Single edits to an antibody Fv directed at a DUF4258 protein

The binder, an antibody Fv, covered a largely nonpolar surface on a DUF4258 domain-containing protein from Bacillaceae. This surface ran from the end of one helix, through a short loop, to the face of the next helix and a neighboring strand. All structures and binding effects described here were computed, and none has been tested by experiment.

Target sequence: MTITSHAHLRMNERITPMGFNFARKFAKNEIESGVPSFTTFKDGKSKTKVINNGIIYIVDDTNQCNKVVVTVYLESEYQE

Starting Fv: VH: EVQLVESGGGLVQPGGSLRLSCAASGFTISNYYMHWVRQAPGKGLEWVAYIRPDTGSTYYADSVKGRFTISADTSKNTAYLQMNSLRAEDTAVYYCARGDLEDNPFLFDYWGQGTLVTVSS VL: DIQMTQSPSSLSASVGDRVTITCRASQSILVFYAWYQQKPGKAPKLLIYSFNYLQSGVPSRFSGSRSGTDFTLTISSLQPEDFATYYCQQARSLPLTFGQGTKVEIK

A model of the two together, with the target as the first chain:
């Protein structure tokens, strides 16, 4: 599992400063213990919203063997 | 081999000024956040300020905003704390610490030995 | 601001005892925290950080755990050199804040 540079930027902005490899490990742990909410399909990609610890992770899970976090939101700001 | 050496502490009267230095060796400060943390005699730790030398980004604790200025000179590999309008409650040992940009730069993996600032009449 | 409430403020224990120090954050700090050891007249030293990693050179008798906003530092078998004050610290948001400290004394 990896993260995009955009997701890394958003994690630094919305969570706390962290390096890319630290952010990747943090996101992996959050997604593995998080609650999948909703999956969408667009342009041949599968994206799943995973919620954990008040943070929403947008996960491109088209390749189940290599999931990619594309961005994050604070749940309080996203509004279900 | 990583070292942080603080200097510039001393006795100063209330309302006075003092400039602390943190000379770094064994690493380049532009790859880190540089922090000041202070400890009043017999008391706990209080975070004071940080600078990110590569961008110039700074942040201060409310207790020191407007009185203290953190800065860095990357050519000298040194961080500074300019302390103005000093008060008795600023009396403390001042530590310099670093946070790795590649990890969590708000955690402090190396600390200097500290320099004592005493603000007294 | 996130307050870190540390307990106990002091304790005495014998060599070989299991020692537990607790820190509670006033709001979620996720994994963004650390434990420091400070011996008299010395600078603090990083022991445990995020995900309960043990800092290089720290003995394996030190460990951390997290349950929600409660954080625990454990010394599995207290040694004479563990006489020190221990601080927790949150790194989730500014301003960075520390617990009040726990002084550990060897009987």
């Amino acid at each position: 599992m990896t993260i995009t540079s955009h997701a890394h930027l958003r994690m630094n902005e919305r969570i706390t400063p962290m390096g890319f490899n630290f952010a990747r490990k943090f996101a992996k742990n959050e997604i593995e213990s998080g609650v999948p909410s909703f999956t969408t399909f667009k342009d041949g990609k599968s994206k799943t919203k995973v919620i954990n610890n008040g943070i929403i992770y947008i996960v491109d899970d088209t390749n189940q063997c290599n999931k990619v976090v594309v961005t994050v939101y604070l749940e309080s700001e996203y509004q279900e | 081999e990583v070292q942080l050496v603080e200097s510039g502490g001393g006795l100063v009267q209330p309302g006075g000024s003092l400039r602390l230095s943190c000379a770094a060796s064994g690493f380049t400060i532009s790859n880190y956040y540089m922090h000041w943390v202070r400890q009043a005699p017999g008391k706990g730790l209080e975070w004071v300020a940080y600078i990110r030398p590569d961008t110039g980004s700074t942040y201060y604790a409310d207790s020191v905003k407007g009185r203290f200025t953190i800065s860095a000179d990357t050519s000298k590999n040194t961080a500074y704390l300019q302390m103005n309008s000093l008060r008795a409650e600023d009396t403390a040992v001042y530590y310099c610490a670093r946070g790795d940009l590649e990890d969590n730069p708000f955690l402090f993996d190396y600390w200097g030995q500290g320099t004592l600032v005493t603000v007294s009449s | 601001d996130i307050q870190m409430t540390q307990s106990p403020s002091s304790l005495s224990a014998s060599v070989g005892d299991r020692v537990t120090i607790t820190c509670r954050a006033s709001q979620s700090i996720l994994v963004f925290y650390a434990w420091y050891q400070q011996k008299p007249g010395k600078a603090p030293k990083l022991l445990i950080y995020s995900f309960n990693y043990l800092q290089s050179g720290v003995p394996s008798r030190f460990s951390g755990s997290r349950s929600g906003t409660d954080f625990t530092l454990t010394i599995s078998s207290l040694q004479p050199e563990d006489f020190a004050t221990y601080y927790c610290q949150q790194a989730r948001s500014l301003p960075l804040t520390f617990g009040q400290g726990t002084k550990v004394e060897i009987k």

Binder residues are marked HC (heavy chain) or LC (light chain) and numbered sequentially along each chain; unmarked residues belong to the target. At the start, LC Phe32 sat among target residues Ile15, Thr16, Met18, Phe22 and Phe26, while LC Phe51 lay along the helix from Phe22 to Asn29. CDR-L3 hydrogen-bonded to Ile15 and Thr16, and CDR-H3 met the loop at Pro17 and Gly19. Each variant added one edit to the running best and was compared with it.

The first edit, LC p.Ser50Arg, replaced a CDR-L2 serine that rested against target Phe22. Predicted binding was weaker. Arginine still touched Phe22, but hydrogen bonds from HC Asp103 to Gly19 and LC Tyr53 to Lys25 disappeared, as did the contact of LC Leu30 with Phe26. The long, charged side chain probably disturbed the surrounding fit.

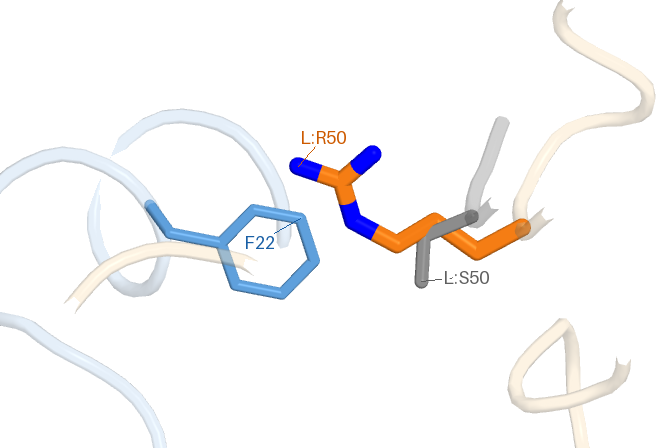
LC p.Ser50Arg beside target Phe22, with the old side chain in gray, the new one in orange and the target in blue. These views use one predicted model apiece and draw its polar contacts as dashes; the description keeps to bonds found in a majority of the models.

In CDR-L1, LC p.Leu30Phe changed a leucine that touched Phe26 and Asn53. The variant came out behind the starting design in the prediction. Phenylalanine kept both contacts and also reached Ile15 and Ile55, so touching more of the target did not help. Its rigid ring may have suited the space poorly.

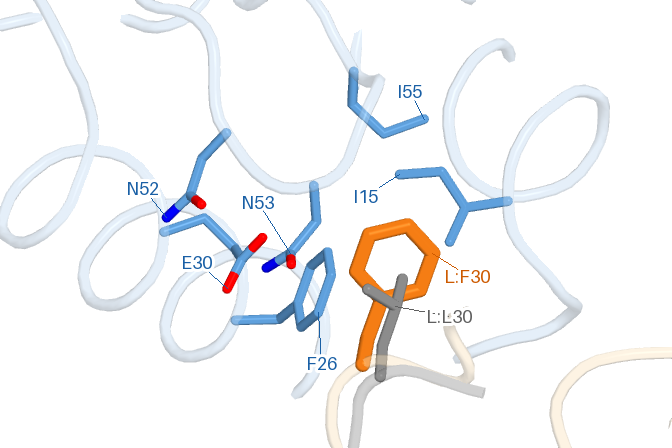
LC p.Leu30Phe among target Ile15, Phe26, Asn53 and Ile55.

HC p.Pro105Val replaced the CDR-H3 proline lying against target Pro17. Computed binding went down. Valine only grazed Pro17, and the light chain lost interactions with Ile15, Lys25 and Phe26. Proline restricts the backbone, and it may have held the loop in a shape that seated both chains.

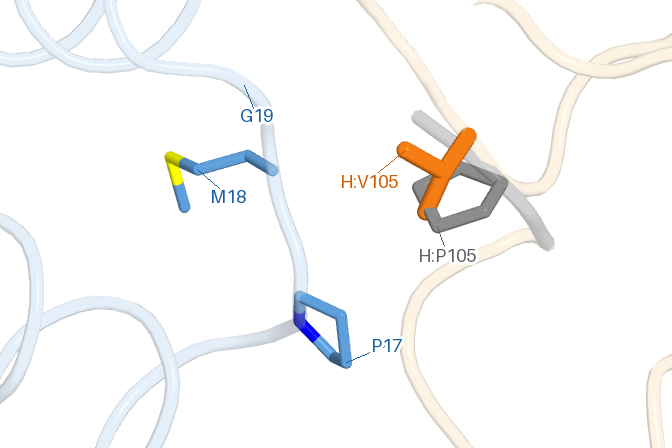
HC p.Pro105Val beside target Pro17, Met18 and Gly19.

HC p.Ser57Arg altered a CDR-H2 serine with no consistent target contact. Predicted binding was essentially unchanged, and the starting design remained the running best. Arginine found no lasting partner either, presumably because the position lay outside the interface.

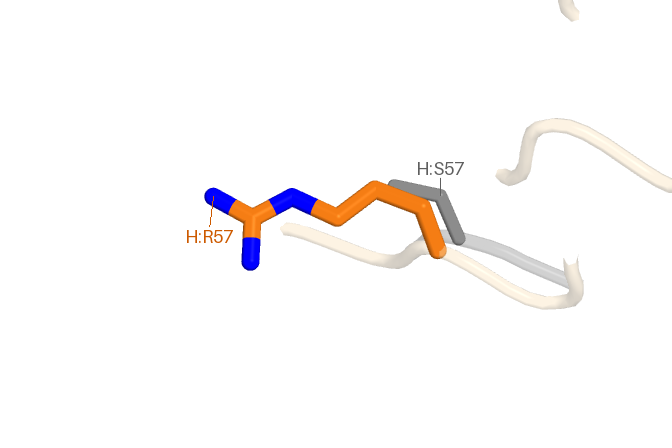
HC p.Ser57Arg, with no target residue near enough to be drawn.

LC p.Phe32Ala removed the ring that contacted Ile15, Thr16, Met18, Phe22 and Phe26. The edit was expected to reduce affinity greatly. Alanine reached only Thr16, and its neighbors rearranged: LC Leu30 left Phe26 and Asn53 for Leu74, and LC Tyr49 replaced LC Phe51 against Phe22. The ring appeared to be a hydrophobic anchor that also positioned the light chain.

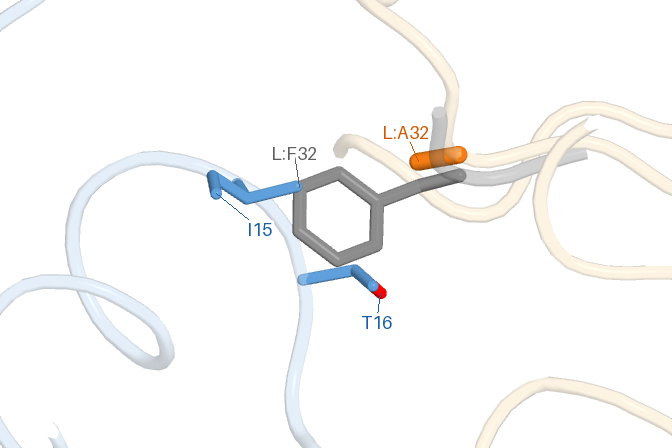
LC p.Phe32Ala near target Ile15 and Thr16, with the old binder laid onto the new pose.

HC p.Phe106Leu exchanged a CDR-H3 phenylalanine that leaned on target Pro17. This variant came out ahead in the prediction and became the running best. Leucine touched the same residue, so the contacts alone did not explain the gain. A smaller, more flexible hydrophobic group may have fitted the proline ring more comfortably.

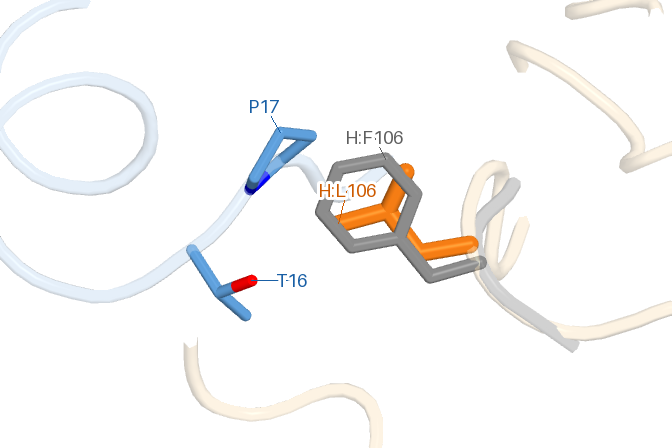
HC p.Phe106Leu beside target Thr16 and Pro17.

On that background, LC p.Leu30Ile replaced the leucine at Phe26 and Asn53 with its isomer. Computed binding went up, and the edit joined HC p.Phe106Leu in the running best. Isoleucine kept the same partners. Since size and hydrophobicity hardly changed, branching nearer the backbone probably gave a better match in shape.

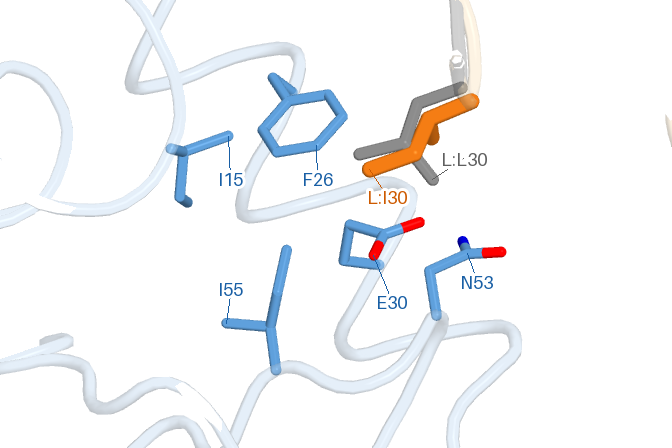
LC p.Leu30Ile among target Ile15, Phe26, Asn53 and Ile55.

HC p.Pro105Ser changed the CDR-H3 proline, which in the running best touched both Pro17 and Met18. Predicted binding was weaker. Serine formed a main-chain hydrogen bond with Pro17 but gave up the packing, and HC Asn104 lost a contact it had acquired with Phe22. The bond apparently could not replace the nonpolar surface and rigidity of proline.

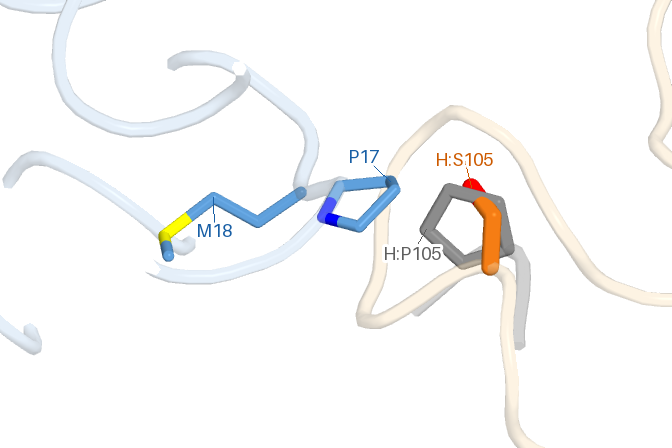
HC p.Pro105Ser beside target Pro17 and Met18.

LC p.Ile30Ser put a small polar residue in place of the isoleucine against Phe26 and Asn53. The variant fell far behind in the prediction. Serine scarcely reached either partner, although LC Arg92 regained a backbone hydrogen bond to Thr16 seen in the starting design. Loss of hydrophobic cover over Phe26 was the likely cost.

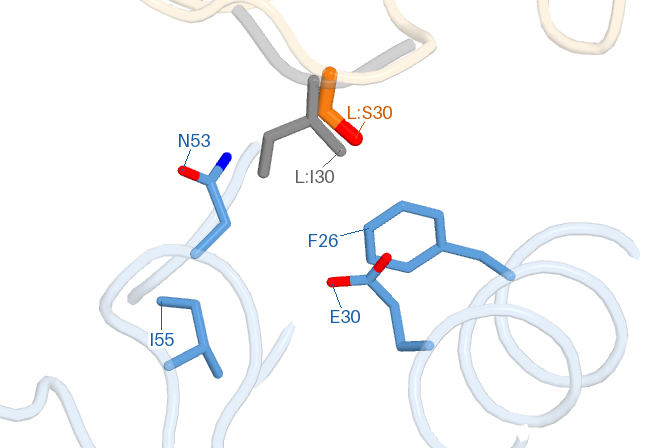
LC p.Ile30Ser near target Phe26, Glu30, Asn53 and Ile55.

With LC p.Ser50Asn, an amide replaced the serine hydroxyl next to Phe22. Computed binding dropped. Asparagine maintained that contact and the bond from LC Arg92 to Thr16 appeared, but HC Asn104 parted from Phe22. A larger polar group may have been awkward beside an aromatic ring approached by both chains.

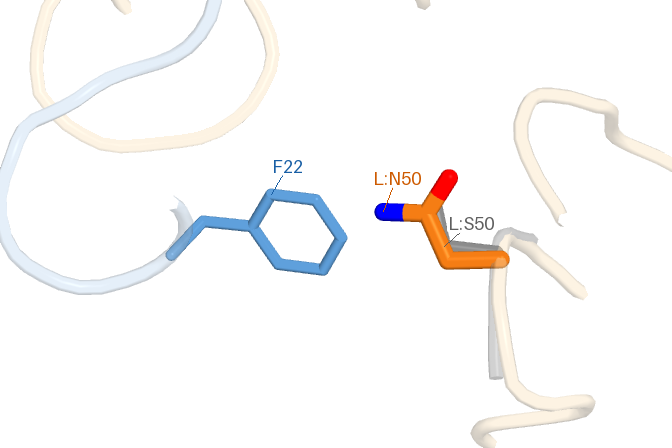
LC p.Ser50Asn beside target Phe22.

LC p.Ile30Thr exchanged the isoleucine at Phe26 and Asn53 for another beta-branched residue. Predicted binding was much weaker. Threonine held on to Asn53 but no longer touched Phe26. Branching alone therefore seemed insufficient, and the position probably also needed nonpolar reach.

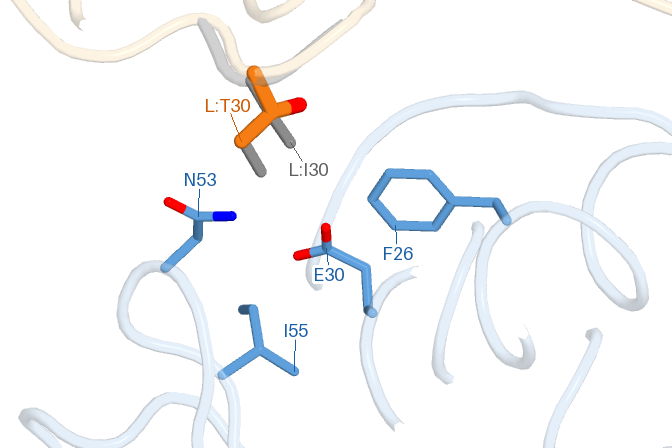
LC p.Ile30Thr near target Phe26, Glu30, Asn53 and Ile55.

In CDR-L3, LC p.Arg92Tyr replaced an arginine that lay against Ile15 and hydrogen-bonded to its backbone. The edit was expected to reduce affinity. Tyrosine contacted Ile15 and Thr16 and made a backbone hydrogen bond to Thr16, but the bond to Ile15 was gone. Arginine may have been better suited to donating a hydrogen bond to an exposed carbonyl at the helix end.

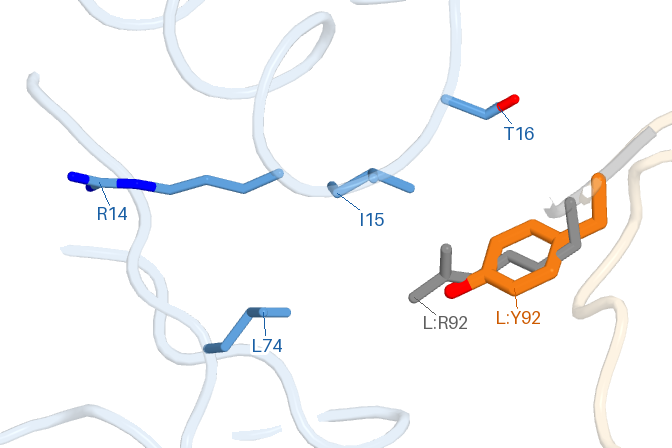
LC p.Arg92Tyr among target Arg14, Ile15, Thr16 and Leu74.

HC p.Pro105Thr placed threonine where proline had met Pro17 and Met18. Computed binding went down sharply. Threonine touched Met18 and hydrogen-bonded to the Pro17 backbone, and LC Arg92 recovered its bond to Thr16. Lost packing against Pro17 and a looser loop plausibly outweighed these bonds, though the contacts did not explain why threonine cost more than serine.

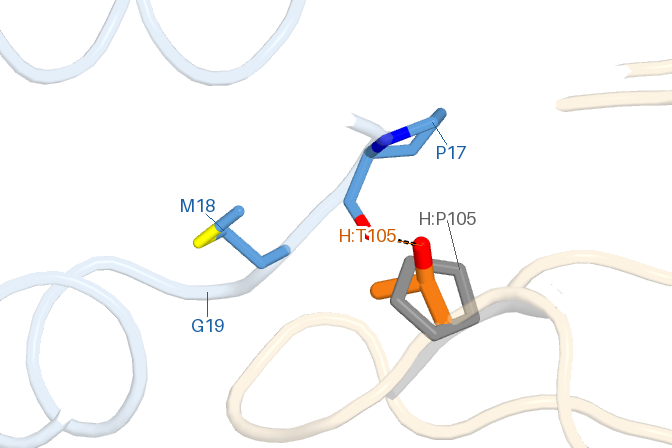
HC p.Pro105Thr beside target Pro17, Met18 and Gly19.

HC p.Asp103Gly removed the side chain from a residue whose backbone bonded to that of Gly19. The variant came out about level in the prediction and was not carried forward. Glycine preserved the bond; LC Phe51 and LC Tyr53 gained contact with Lys25, while HC Asn104 lost Phe22. The aspartate side chain seemed dispensable for an interaction made through the main chain.

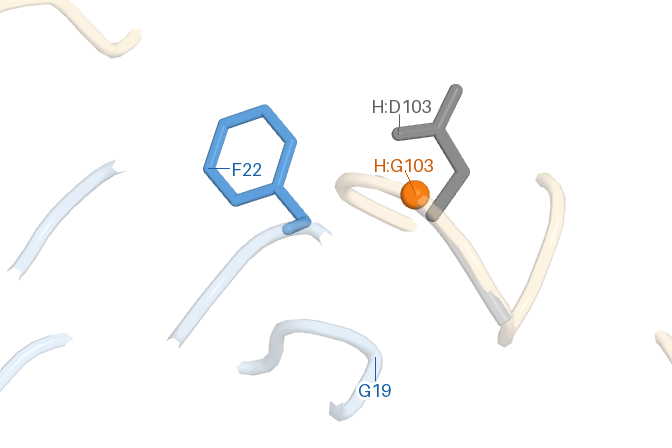
HC p.Asp103Gly near target Gly19 and Phe22.

HC p.Pro105Met substituted a long, flexible nonpolar residue for the proline at Pro17 and Met18. Predicted binding weakened. Methionine retained both contacts and added a main-chain hydrogen bond with Pro17, yet HC Asn104 again left Phe22. This suggested that proline contributed loop shape as well as hydrophobic surface.

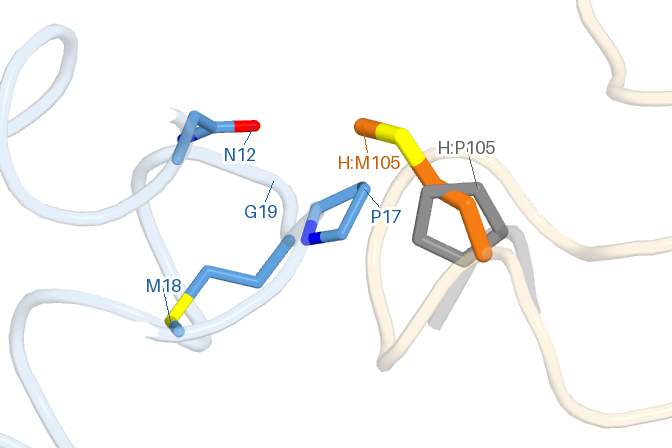
HC p.Pro105Met among target Asn12, Pro17, Met18 and Gly19.

LC p.Ser50Val made the serine position against Phe22 nonpolar. Computed binding barely moved, and the running best kept serine. Valine touched Phe22 with no changes elsewhere, suggesting that a compact hydrophobic group fitted but offered no advantage.

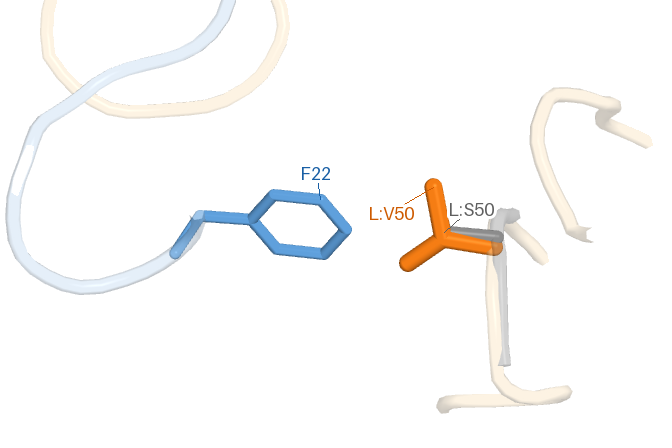
LC p.Ser50Val beside target Phe22.

LC p.Ser50Thr added a methyl group to the same serine at Phe22. This variant came out far behind in the prediction. Threonine still touched Phe22, and the contacts offered no explanation. Neither size nor branching alone could account for it, because the similarly shaped valine had been tolerated.

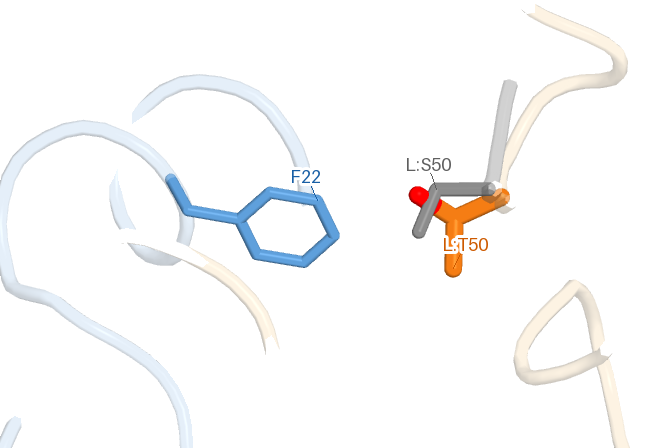
LC p.Ser50Thr beside target Phe22.

HC p.Leu106Ala shortened the leucine resting on Pro17. Predicted binding was far weaker. The complex could not be modeled with confidence, so no new contacts could be assigned. A methyl group was perhaps too small to support CDR-H3 against the target loop.

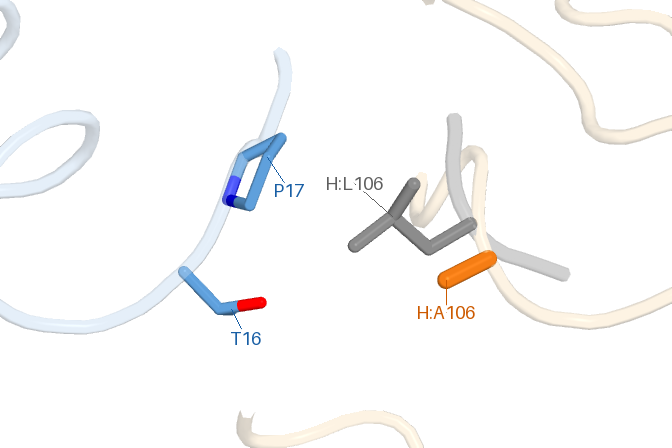
HC p.Leu106Ala near target Thr16 and Pro17.

The best design overall carried HC p.Phe106Leu and LC p.Leu30Ile. Its predicted binding was much stronger than that of the starting Fv, and its interface was modeled with confidence.

Final Fv: VH: EVQLVESGGGLVQPGGSLRLSCAASGFTISNYYMHWVRQAPGKGLEWVAYIRPDTGSTYYADSVKGRFTISADTSKNTAYLQMNSLRAEDTAVYYCARGDLEDNPLLFDYWGQGTLVTVSS VL: DIQMTQSPSSLSASVGDRVTITCRASQSIIVFYAWYQQKPGKAPKLLIYSFNYLQSGVPSRFSGSRSGTDFTLTISSLQPEDFATYYCQQARSLPLTFGQGTKVEIK

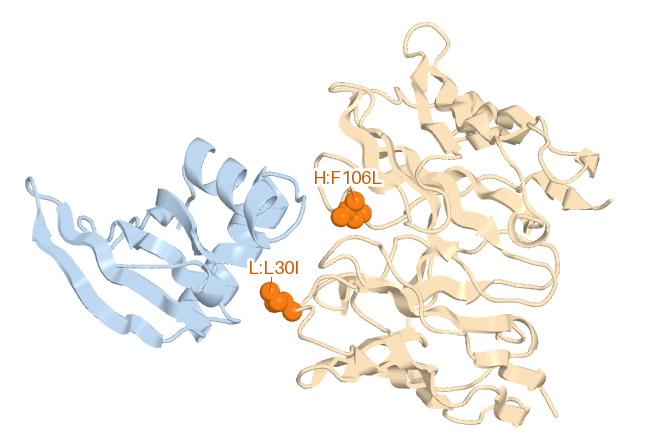
The whole final complex, with the target in pale blue, the binder in pale orange and the side chains from HC p.Phe106Leu and LC p.Leu30Ile as orange spheres.

Taken together, the predictions favored closely fitted nonpolar side chains on two adjoining parts of the target. Around Ile15, Phe22 and Phe26, they favored the aromatic anchor LC Phe32 and a medium-sized aliphatic residue at LC 30, with isoleucine the best of those tried. At the Pro17 loop, they favored proline at HC 105 and leucine at HC 106. Arginine at LC 92, which bonded to the Ile15 backbone, was preferred to tyrosine, and LC 50 accepted serine or valine. HC 103 bonded through its backbone and tolerated glycine, while arginine at HC 57 added nothing.

The predictions disfavored alanine at LC 32 or HC 106, an aromatic or small polar residue at LC 30, every tested replacement of HC Pro105, and arginine, asparagine or threonine at LC 50. Extra contacts and hydrogen bonds were no guarantee of stronger computed binding, and both gains came from reshaping a hydrophobic side chain that already touched the target.